Interviewer: The target is a riboflavin kinase from Kitasatospora, possibly just one domain of it: MAPDPGSDVPPPAIYSGWLTRPATGAVHRATISIGTNPTFEDGPQVHTEVYCHDTSDDLYGEHVALWFVARIRDTVRFASVDELLLAVEADVRRSEALLDSARGRRVLAAAAR

The starting binder is a nanobody, numbered sequentially along its chain: QVQLVESGGGSVQAGGSLRLSCAASGTLSGFIFLGWFRQAPGKEREGVAALVSFLPSAYYADSVKGRFTVSLDNAKNTVYLQMNSLKPEDTALYYCAAKEGRSGGGRPRFTPYYWGQGTQVTVSA

Modelled complex:
């Protein structure tokens, strides 16, 4: 999903958030990566990758909305797969905690409107 | 519960290319980690390349950056490792590995690795 000009995409980082699916009404717990990736012809583009904690459904091409709760960390380079996986597991656990927090619940209530 | 079967190993001269395949017995779309490890005789197993579901770029060990490419074909439930500009130092038993990010109850739990049996890659000078 590429952002439109003027969209409310937060700065590059790893985030906790909710994913909503208008087609089914489903809401999922998510860990979200926002990044910039130099492209070859069009300049830097914002890219968004999402891991839904509670579904393995293939969401490619589906219209979804993201509701950001909190920033978890900057993106970083990893020296090994072990470091990568420790960081990823920590990100998902921190996201779970943030989603269960008062802030996470307030964002969910706003998304459910 | 998922079985991973590697193929595509073999012998090649230095500078050559090989493409490894890892076929899964179930869907790969729910995995948090899909990747390749290798182990040379007398050395510890090392991570070579990996895809993590919410990260935009693949991970590569420094020793293989620019030469190896990992990719996923969800329709075929297959992970690939394209290996170009092979060196004798790349000689090893190559393993496909995966971790699920979901197990029972709907909350994330990362499983131990699912491992393939390995496929031998031998690069002669």
């Amino acid at each position: 999903m590429a952002p439109d000009p003027g969209s409310d995409v937060p700065p590059p980082a790893i985030y906790s958030g909710w994913l909503t699916r208008p087609a089914t009404g489903a809401v999922h717990r998510a860990t979200i990566s926002i990044g910039t990736n130099p492209t070859f012809e069009d300049g830097p583009q914002v890219h968004t990758e999402v891991y839904c904690h509670d579904t393995s459904d293939d969401l490619y091409g589906e219209h979804v909305a993201l509701w950001f709760v909190a920033r978890i960390r900057d993106t970083v380079r990893f020296a090994s797969v072990d470091e990568l996986l420790l960081a990823v597991e920590a990100d998902v656990r921190r996201s779970e905690a943030l989603l269960d927090s008062a802030r996470g619940r307030r964002v969910l209530a706003a998304a459910a409107r | 519960q998922v079985q991973l079967v590697e193929s595509g190993g073999g012998s090649v001269q230095a500078g050559g290319s090989l493409r490894l395949s890892c076929a899964a017995s179930g869907t790969l779309s729910g995995f948090i980690f899909l990747g390749w490890f290798r182990q040379a005789p007398g050395k510890e197993r090392e991570g070579v390349a990996a895809l993590v579901s919410f990260l935009p770029s693949a991970y590569y060990a420094d020793s293989v950056k620019g030469r190896f490419t990992v990719s996923l074909d969800n329709a075929k439930n297959t992970v690939y490792l394209q290996m170009n500009s092979l060196k004798p130092e790349d000689t090893a038993l190559y393993y496909c590995a995966a971790k699920e990010g979901r197990s029972g109850g709907g909350r994330p739990r990362f499983t131990p690795y699912y491992w393939g049996q390995g496929t031998q890659v031998t690069v002669s000078a």

How does it sit?

Designer: It covers a helical stretch of the target, including Val81, Leu84, Leu85, Val88 and Val92, and the neighbouring strands around Tyr51. All three binding loops, CDR1 to CDR3, take part, along with framework Phe37. The structures and binding effects here are all computed, and none has been tested experimentally.

Interviewer: Take Phe33→Ile/Phe54→Trp. Phe33, in CDR1, rests on the target's Val81 and Leu85, while Phe54, in CDR2, lies among Ile14, Thr31, Val50, Tyr51, Val88 and Val92. How does affinity compare?

Designer: It is predicted to be lower. Ile33 trades Val81 for Val88, and Trp54 loses Ile14 and Val50. Both remain hydrophobic, so shape may be the problem. The starting design stays as the reference.

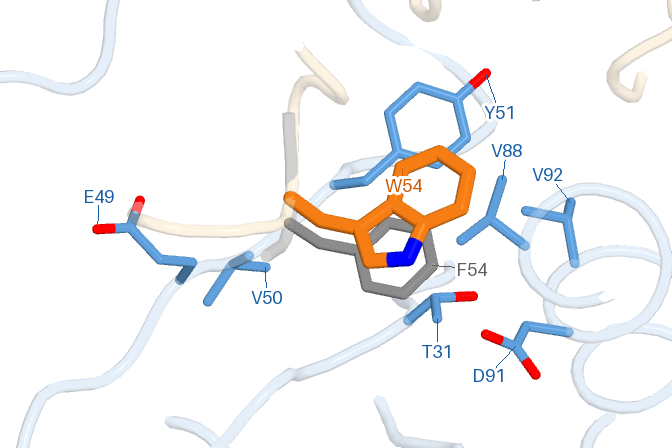
Phe54→Trp near the target's Thr31, Tyr51, Val88 and Val92, with the old side chain gray, the new one orange and target residues blue. Each close-up shows one of several predicted models, with close polar atoms joined by dashes; some don't hold up in repeat predictions, and the text doesn't count them.

Interviewer: At the same positions, is Phe33→Thr/Phe54→Asn an upgrade?

Designer: No, a predicted downgrade. Thr33 keeps only the target's Leu85, and Asn54 only Tyr51. Small polar side chains probably cannot replace the nonpolar surface of the rings.

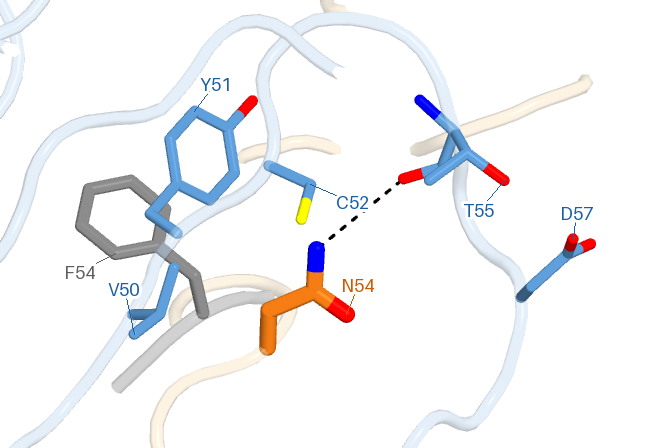
Phe54→Asn near the target's Val50 and Tyr51, with the old binder laid onto the new pose.

Interviewer: In CDR2, Pro56 grazes the target's Ser33, His47 and Glu49. In CDR3, the Gly101 backbone hydrogen-bonds to Tyr51. Your verdict on Pro56→Ser/Gly101→Tyr?

Designer: Favourable: modelled binding goes up, and this becomes the reference. Ser56 meets the target's Glu49. Tyr101 spans Tyr51, His53, Val92 and Glu96, hydrogen-bonding to the last, while the binder's Pro108 withdraws. Bridging strand and helix plausibly helps, though either swap could contribute.

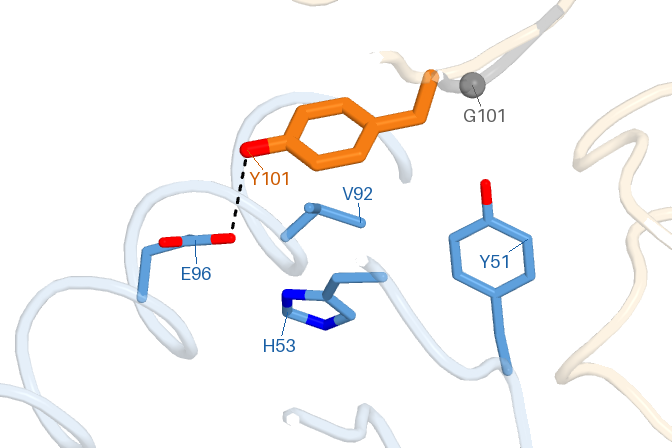
Gly101→Tyr beside the target's Tyr51, His53, Val92 and Glu96.

Interviewer: With Tyr101→Leu replacing that ring, does the variant hold on as well?

Designer: About as well, by prediction. Leu101 loses the target's His53 and Glu96 but covers Tyr51 and Val92, with a backbone hydrogen bond to Tyr51. The binder's Pro108 returns, perhaps compensating. Tyr101 stays.

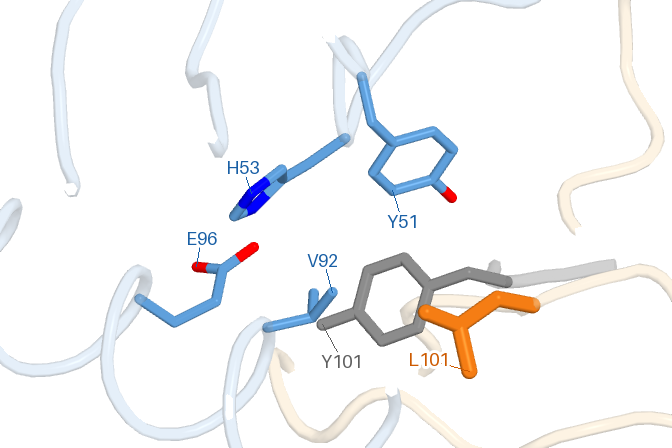
Tyr101→Leu beside the target's Tyr51, His53, Val92 and Glu96.

Interviewer: In the reference, the backbone of CDR1's Gly30 hydrogen-bonds to the target's Tyr51, and CDR3's Tyr113 leans on Leu85. Briefly, Gly30→Leu/Tyr113→Trp and binding?

Designer: The pair is expected to impair it. Leu30 touches the target's Ser56 but loses the hydrogen bond, and Trp113 finds nothing beyond Leu85. The loop may need glycine's backbone freedom.

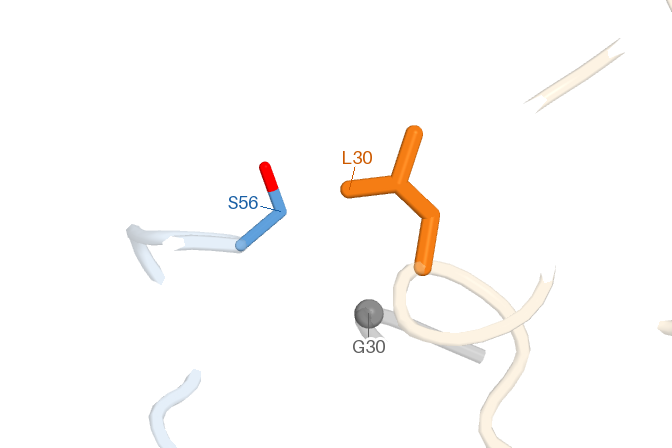
Gly30→Leu next to the target's Ser56.

Interviewer: Gly30→Val/Val52→Trp changes that glycine along with a CDR2 valine seated against the target's Leu84 and Val88. Where does affinity land?

Designer: Far below the reference in the prediction. Val30 likewise trades its hydrogen bond for contact with the target's Ser56. Trp52 loses Val88, and the binder's Phe54 slips off Thr31 and Asp91, suggesting that the bulky ring displaces the loop.

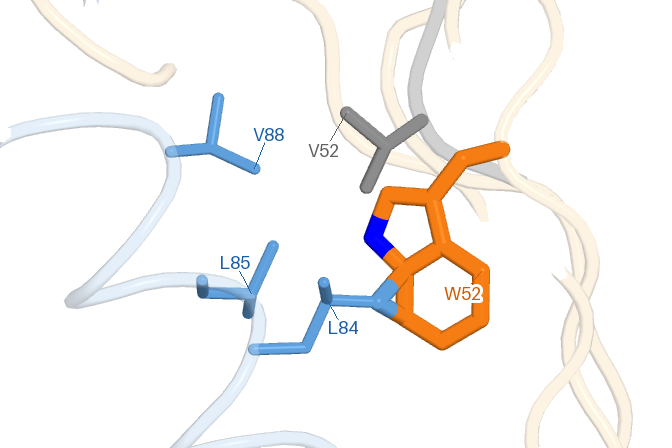
Val52→Trp beside the target's Leu84, Leu85 and Val88.

Interviewer: CDR2's Leu55 brushes the target's Ile14, Glu49, Arg73, Leu84 and Val88, and Tyr113 still covers Leu85. Is Leu55→Arg/Tyr113→Arg a step up?

Designer: No, the prediction is a large step down. Arg55 sits close to the target's Arg73, where like charges should repel, and Arg113 has no steady contact. Repulsion and lost hydrophobic cover could both matter.

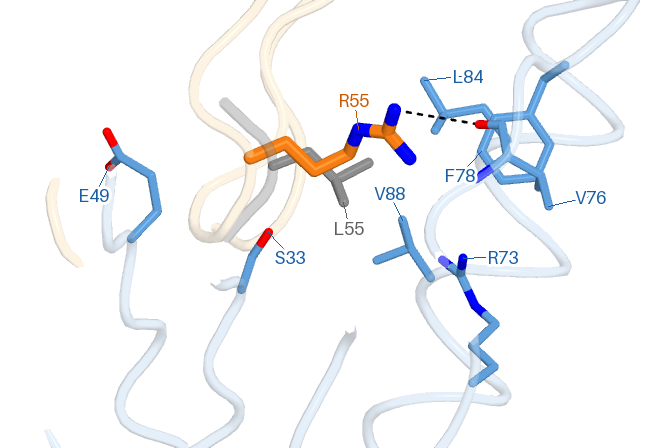
Leu55→Arg near the target's Glu49, Arg73, Leu84 and Val88.

Interviewer: How do you judge Val52→Ile/Phe54→His? The valine touches the target's Leu84 and Val88, and the phenylalanine's pocket now includes Asp91.

Designer: Unfavourable, with computed binding going down. Ile52 keeps the same partners. His54 hydrogen-bonds to the target's Asp91 and, through its backbone, to Ser33, but loses Val50. A smaller, more polar ring may fill the pocket poorly, or isoleucine may crowd it.

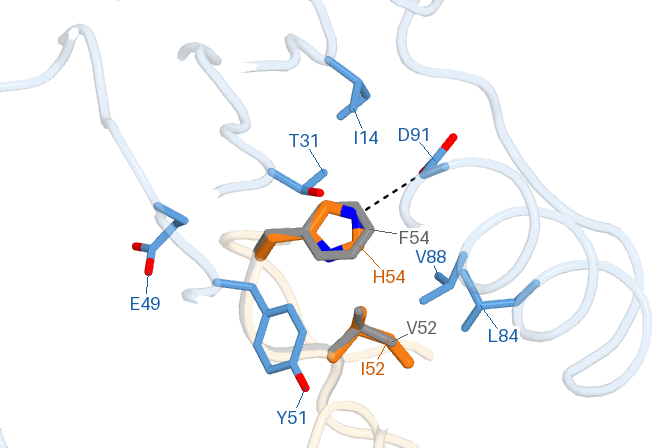
Val52→Ile/Phe54→His among the target's Ile14, Thr31, Tyr51, Leu84, Val88 and Asp91.

Interviewer: CDR2's Ser53 lies against the target's Tyr51. Does Ser53→Gly keep its grip?

Designer: Yes, about equally in the model. Gly53 only skims the target's Val50 and Tyr51, so the serine side chain seems to add little. The reference is unchanged.

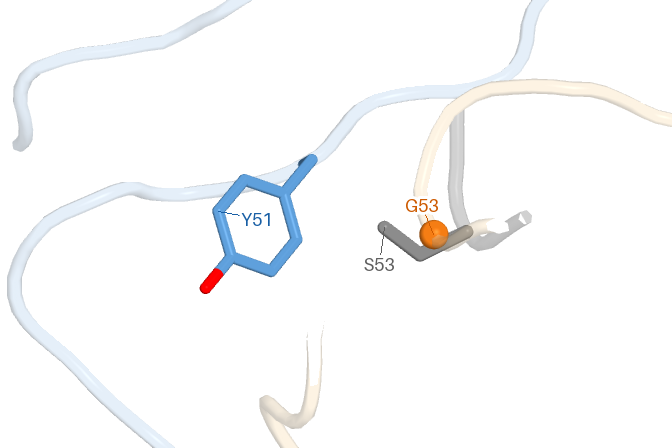
Ser53→Gly beside the target's Tyr51.

Interviewer: Ala50, in CDR2, hardly reaches the target's Leu84. In short, what does Ala50→Leu do?

Designer: It weakens predicted binding. Leu50 reaches the target's Val81, but the binder's Phe33 loses that residue and Lys99 leaves Leu85. The extra bulk apparently disturbs neighbours that already fit.

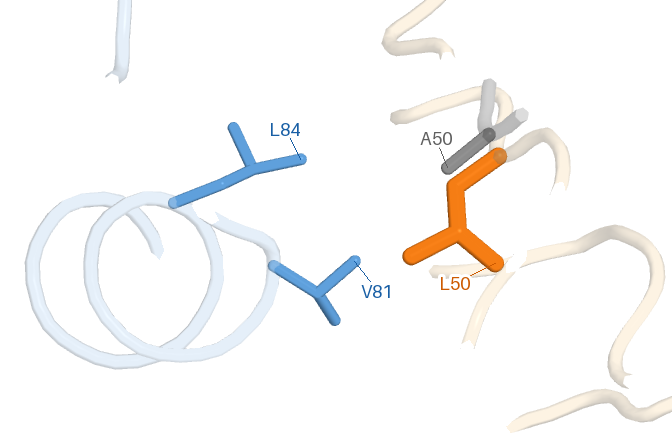
Ala50→Leu near the target's Val81 and Leu84.

Interviewer: CDR2's Tyr59 lies across the target's Ala79, Ser80, Val81 and Leu84. How does Tyr59→Leu/Tyr113→Asp compare, given that it also replaces the ring on Leu85?

Designer: Its modelled affinity is much lower. Leu59 gains the target's Phe78 but gives up Ala79 and Ser80. Asp113 makes no stable contact, and the binder's Lys99 again leaves Leu85. As with arginine, a charge at 113 seems poorly matched to that leucine, though neither is tested alone.

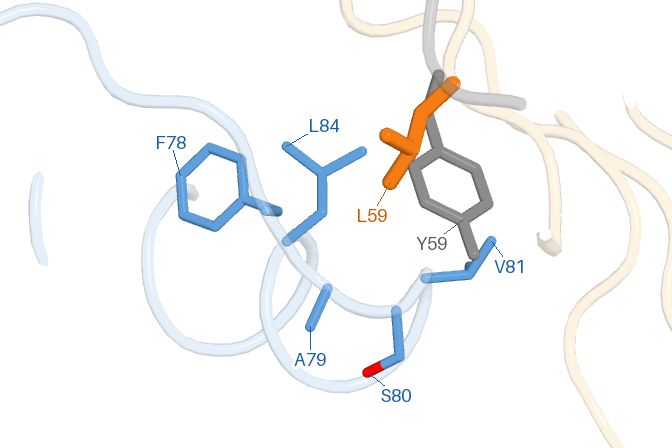
Tyr59→Leu along the target's Phe78, Ala79, Ser80, Val81 and Leu84.

Interviewer: Is Val52→Glu/Tyr101→Pro an improvement? It alters the valine on the target's Leu84 and Val88, and the tyrosine between Tyr51 and Glu96.

Designer: No, it is predicted to be far worse. The complex cannot be placed reliably, so there are no contacts to interpret. Burying a charge among hydrophobic residues could be costly, as could proline's constraint on CDR3.

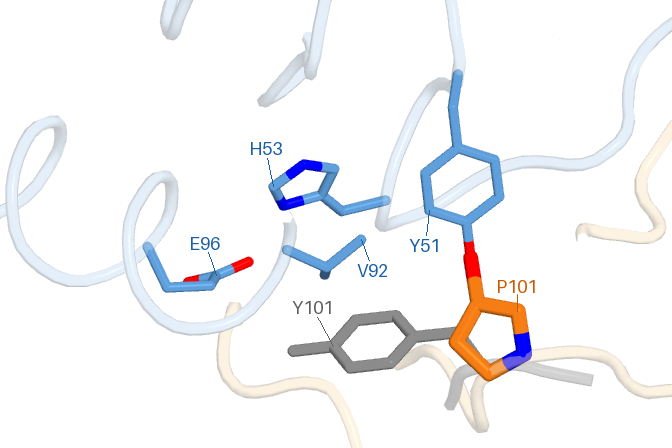
Tyr101→Pro with the target's Tyr51, His53, Val92 and Glu96.

Interviewer: Phe54 touches the target's Ile14, Thr31, Val50, Tyr51, Val88 and Asp91. What is the verdict on Phe54→Tyr?

Designer: Favourable, with stronger binding predicted, so it becomes the reference. Tyr54 keeps all those partners and adds a hydrogen bond to Asp91. Histidine also makes that bond, so the benefit probably comes from adding it while preserving the ring's fit.

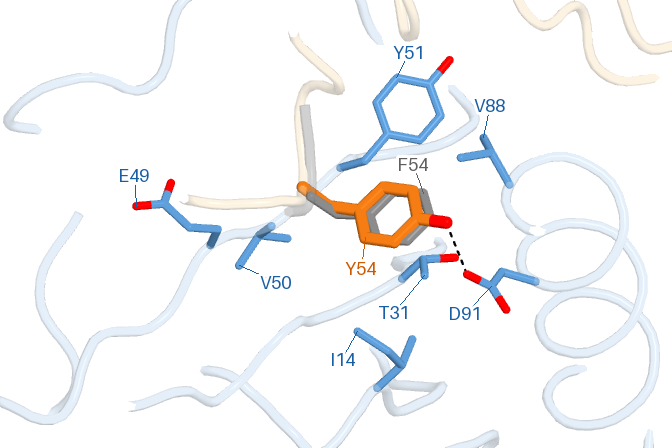
Phe54→Tyr among the target's Ile14, Thr31, Val50, Tyr51, Val88 and Asp91.

Interviewer: CDR2's Ser57 just brushes the target's Asn37, while Tyr101 meets Tyr51, His53, Val92 and Glu96. Does Ser57→Asn/Tyr101→Val hold on as well?

Designer: Yes, it is expected to match the reference, which stays. Asn57 has no lasting contact. Val101 keeps only the target's Tyr51, including a backbone hydrogen bond, but the binder's Pro108 moves onto Val92 and Glu96, possibly making up the difference.

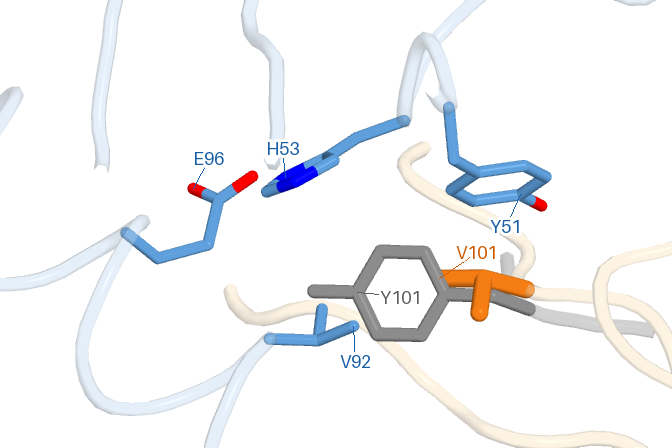
Tyr101→Val beside the target's Tyr51, His53, Val92 and Glu96.

Interviewer: Gly30 now only skims the target's Tyr51 and Ser56, as Ala50 does Leu84. Briefly, Gly30→Leu/Ala50→Met?

Designer: It impairs modelled binding. Leu30 reaches the target's Ser56 and Met50 reaches Val81. Those added contacts don't explain the decline, but it fits the earlier results from enlarging either position.

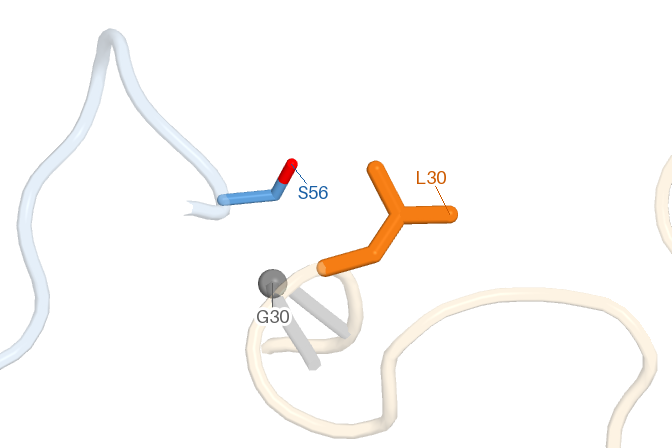
Gly30→Leu alongside the target's Ser56.

Interviewer: CDR1's Ile32 sits against the target's Tyr51 and Val88, and CDR2's Ala58 has no steady partner. How does affinity change with Ile32→Val/Ala58→Pro?

Designer: It rises in the prediction, and both swaps enter the reference. Val32 keeps the same partners and Pro58 stays clear of the target. The binder's Tyr101 trades its hydrogen bond with Glu96 for a backbone one with Tyr51, and Phe110 gains Arg93. A better fit or a stiffer CDR2 is possible, but the contacts don't settle it.

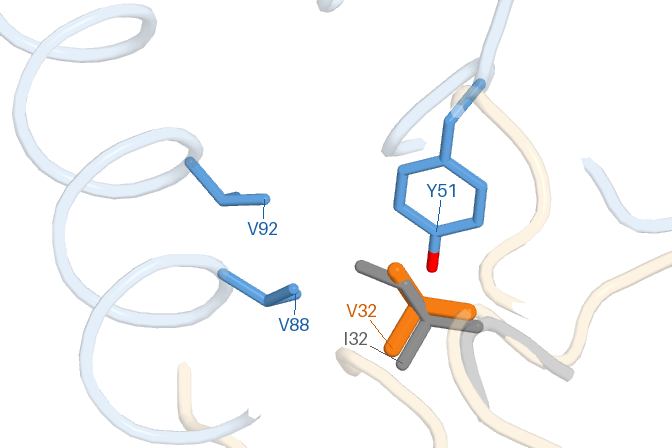
Ile32→Val near the target's Tyr51, Val88 and Val92.

Interviewer: Tyr101 still lies against the target's Tyr51, His53, Val92 and Glu96. Is Tyr101→Phe an upgrade?

Designer: No, a predicted sideways move. Phe101 covers the same residues, though without the backbone hydrogen bond. The hydroxyl looks dispensable here, and the reference keeps tyrosine.

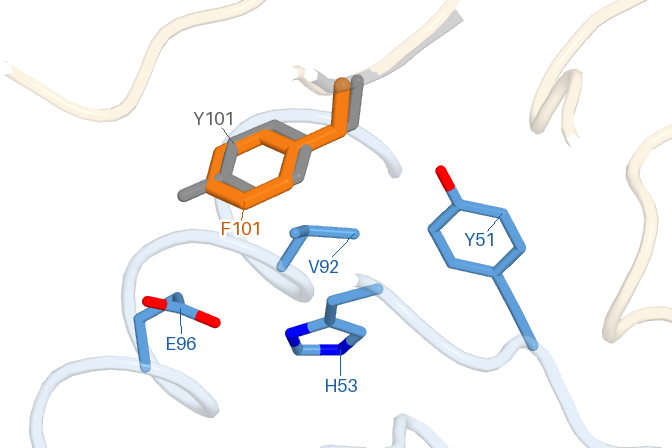
Tyr101→Phe against the target's Tyr51, His53, Val92 and Glu96.

Interviewer: How do you rate Tyr54→Glu, replacing the ring that fills the pocket and bonds to the target's Asp91?

Designer: Strongly unfavourable, as computed binding falls sharply. Glu54 forms a salt bridge with the target's Arg73 but sits near the like-charged Asp91 and abandons Ile14, Thr31, Val50 and Tyr51. The binder's Val32 and Val52 also lose Val88. The salt bridge apparently cannot repay the lost packing and the repulsion.

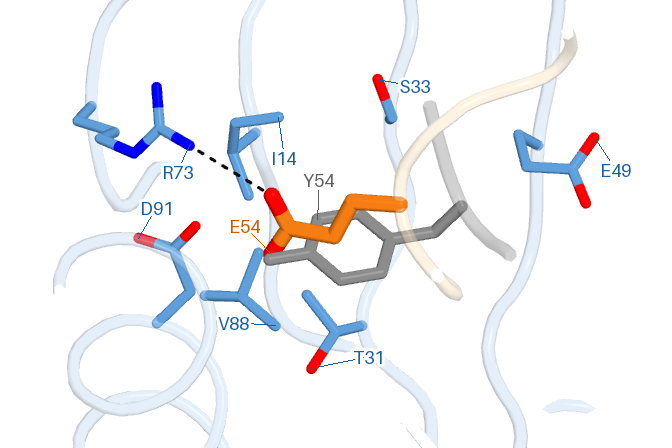
Tyr54→Glu among the target's Ile14, Thr31, Arg73, Val88 and Asp91.

Interviewer: With Phe33 on the target's Val81 and Leu85, and Tyr101 stretching from Tyr51 to Glu96, does Phe33→Tyr/Tyr101→His hold on as well?

Designer: No, less well by prediction. Tyr33 and the binder's Phe37 both lose the target's Val81. His101 keeps only Val92 and the backbone bond to Tyr51. Since position 101 accepts several side chains, I suspect the hydroxyl at 33, but the swaps aren't separated.

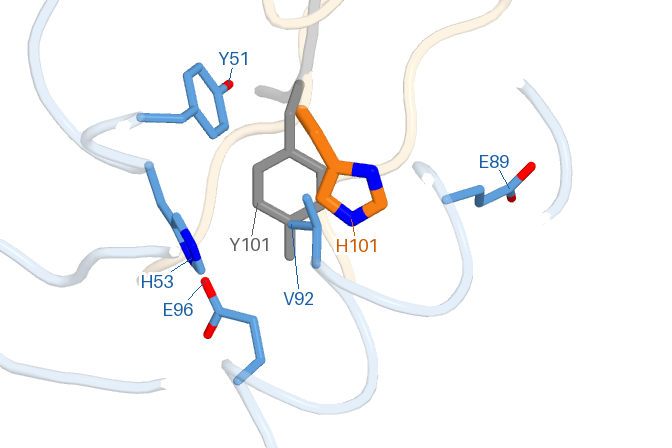
Tyr101→His near the target's Tyr51, His53, Val92 and Glu96.

Interviewer: Which design comes out best overall?

Designer: The one carrying Ile32→Val/Phe54→Tyr/Pro56→Ser/Ala58→Pro/Gly101→Tyr. It has a confidently modelled interface and is predicted to bind far better than the start.

Its sequence is: QVQLVESGGGSVQAGGSLRLSCAASGTLSGFVFLGWFRQAPGKEREGVAALVSYLSSPYYADSVKGRFTVSLDNAKNTVYLQMNSLKPEDTALYYCAAKEYRSGGGRPRFTPYYWGQGTQVTVSA

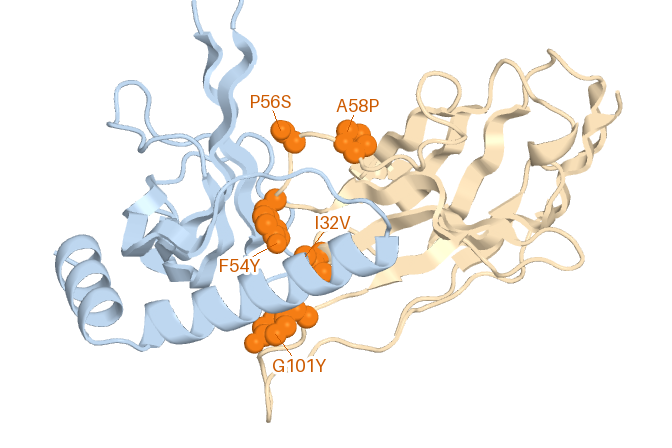
The whole final complex, with the target pale blue, the binder pale orange and side chains that differ from the start as orange spheres.

Interviewer: What does this target want from a binder?

Designer: The predictions favor hydrophobic cover of its helical face and adjoining strands. The clearest preference is tyrosine at binder position 54, filling the pocket and hydrogen-bonding to the target's Asp91. Valines at 32 and 52 suit Val88, while Phe33, Tyr59 and Tyr113 cover Val81, Leu84 and Leu85 between them, although evidence for these comes from paired swaps. Position 101 is more forgiving: tyrosine, phenylalanine, leucine and valine all serve against the target's Tyr51.

They also favor keeping binder positions 30 and 50 small and avoiding bulk at 52. Charges at 52, 54, 55 or 113 all appear in variants predicted to be far worse. Above all, avoid buying a new contact at the cost of packing that already fits.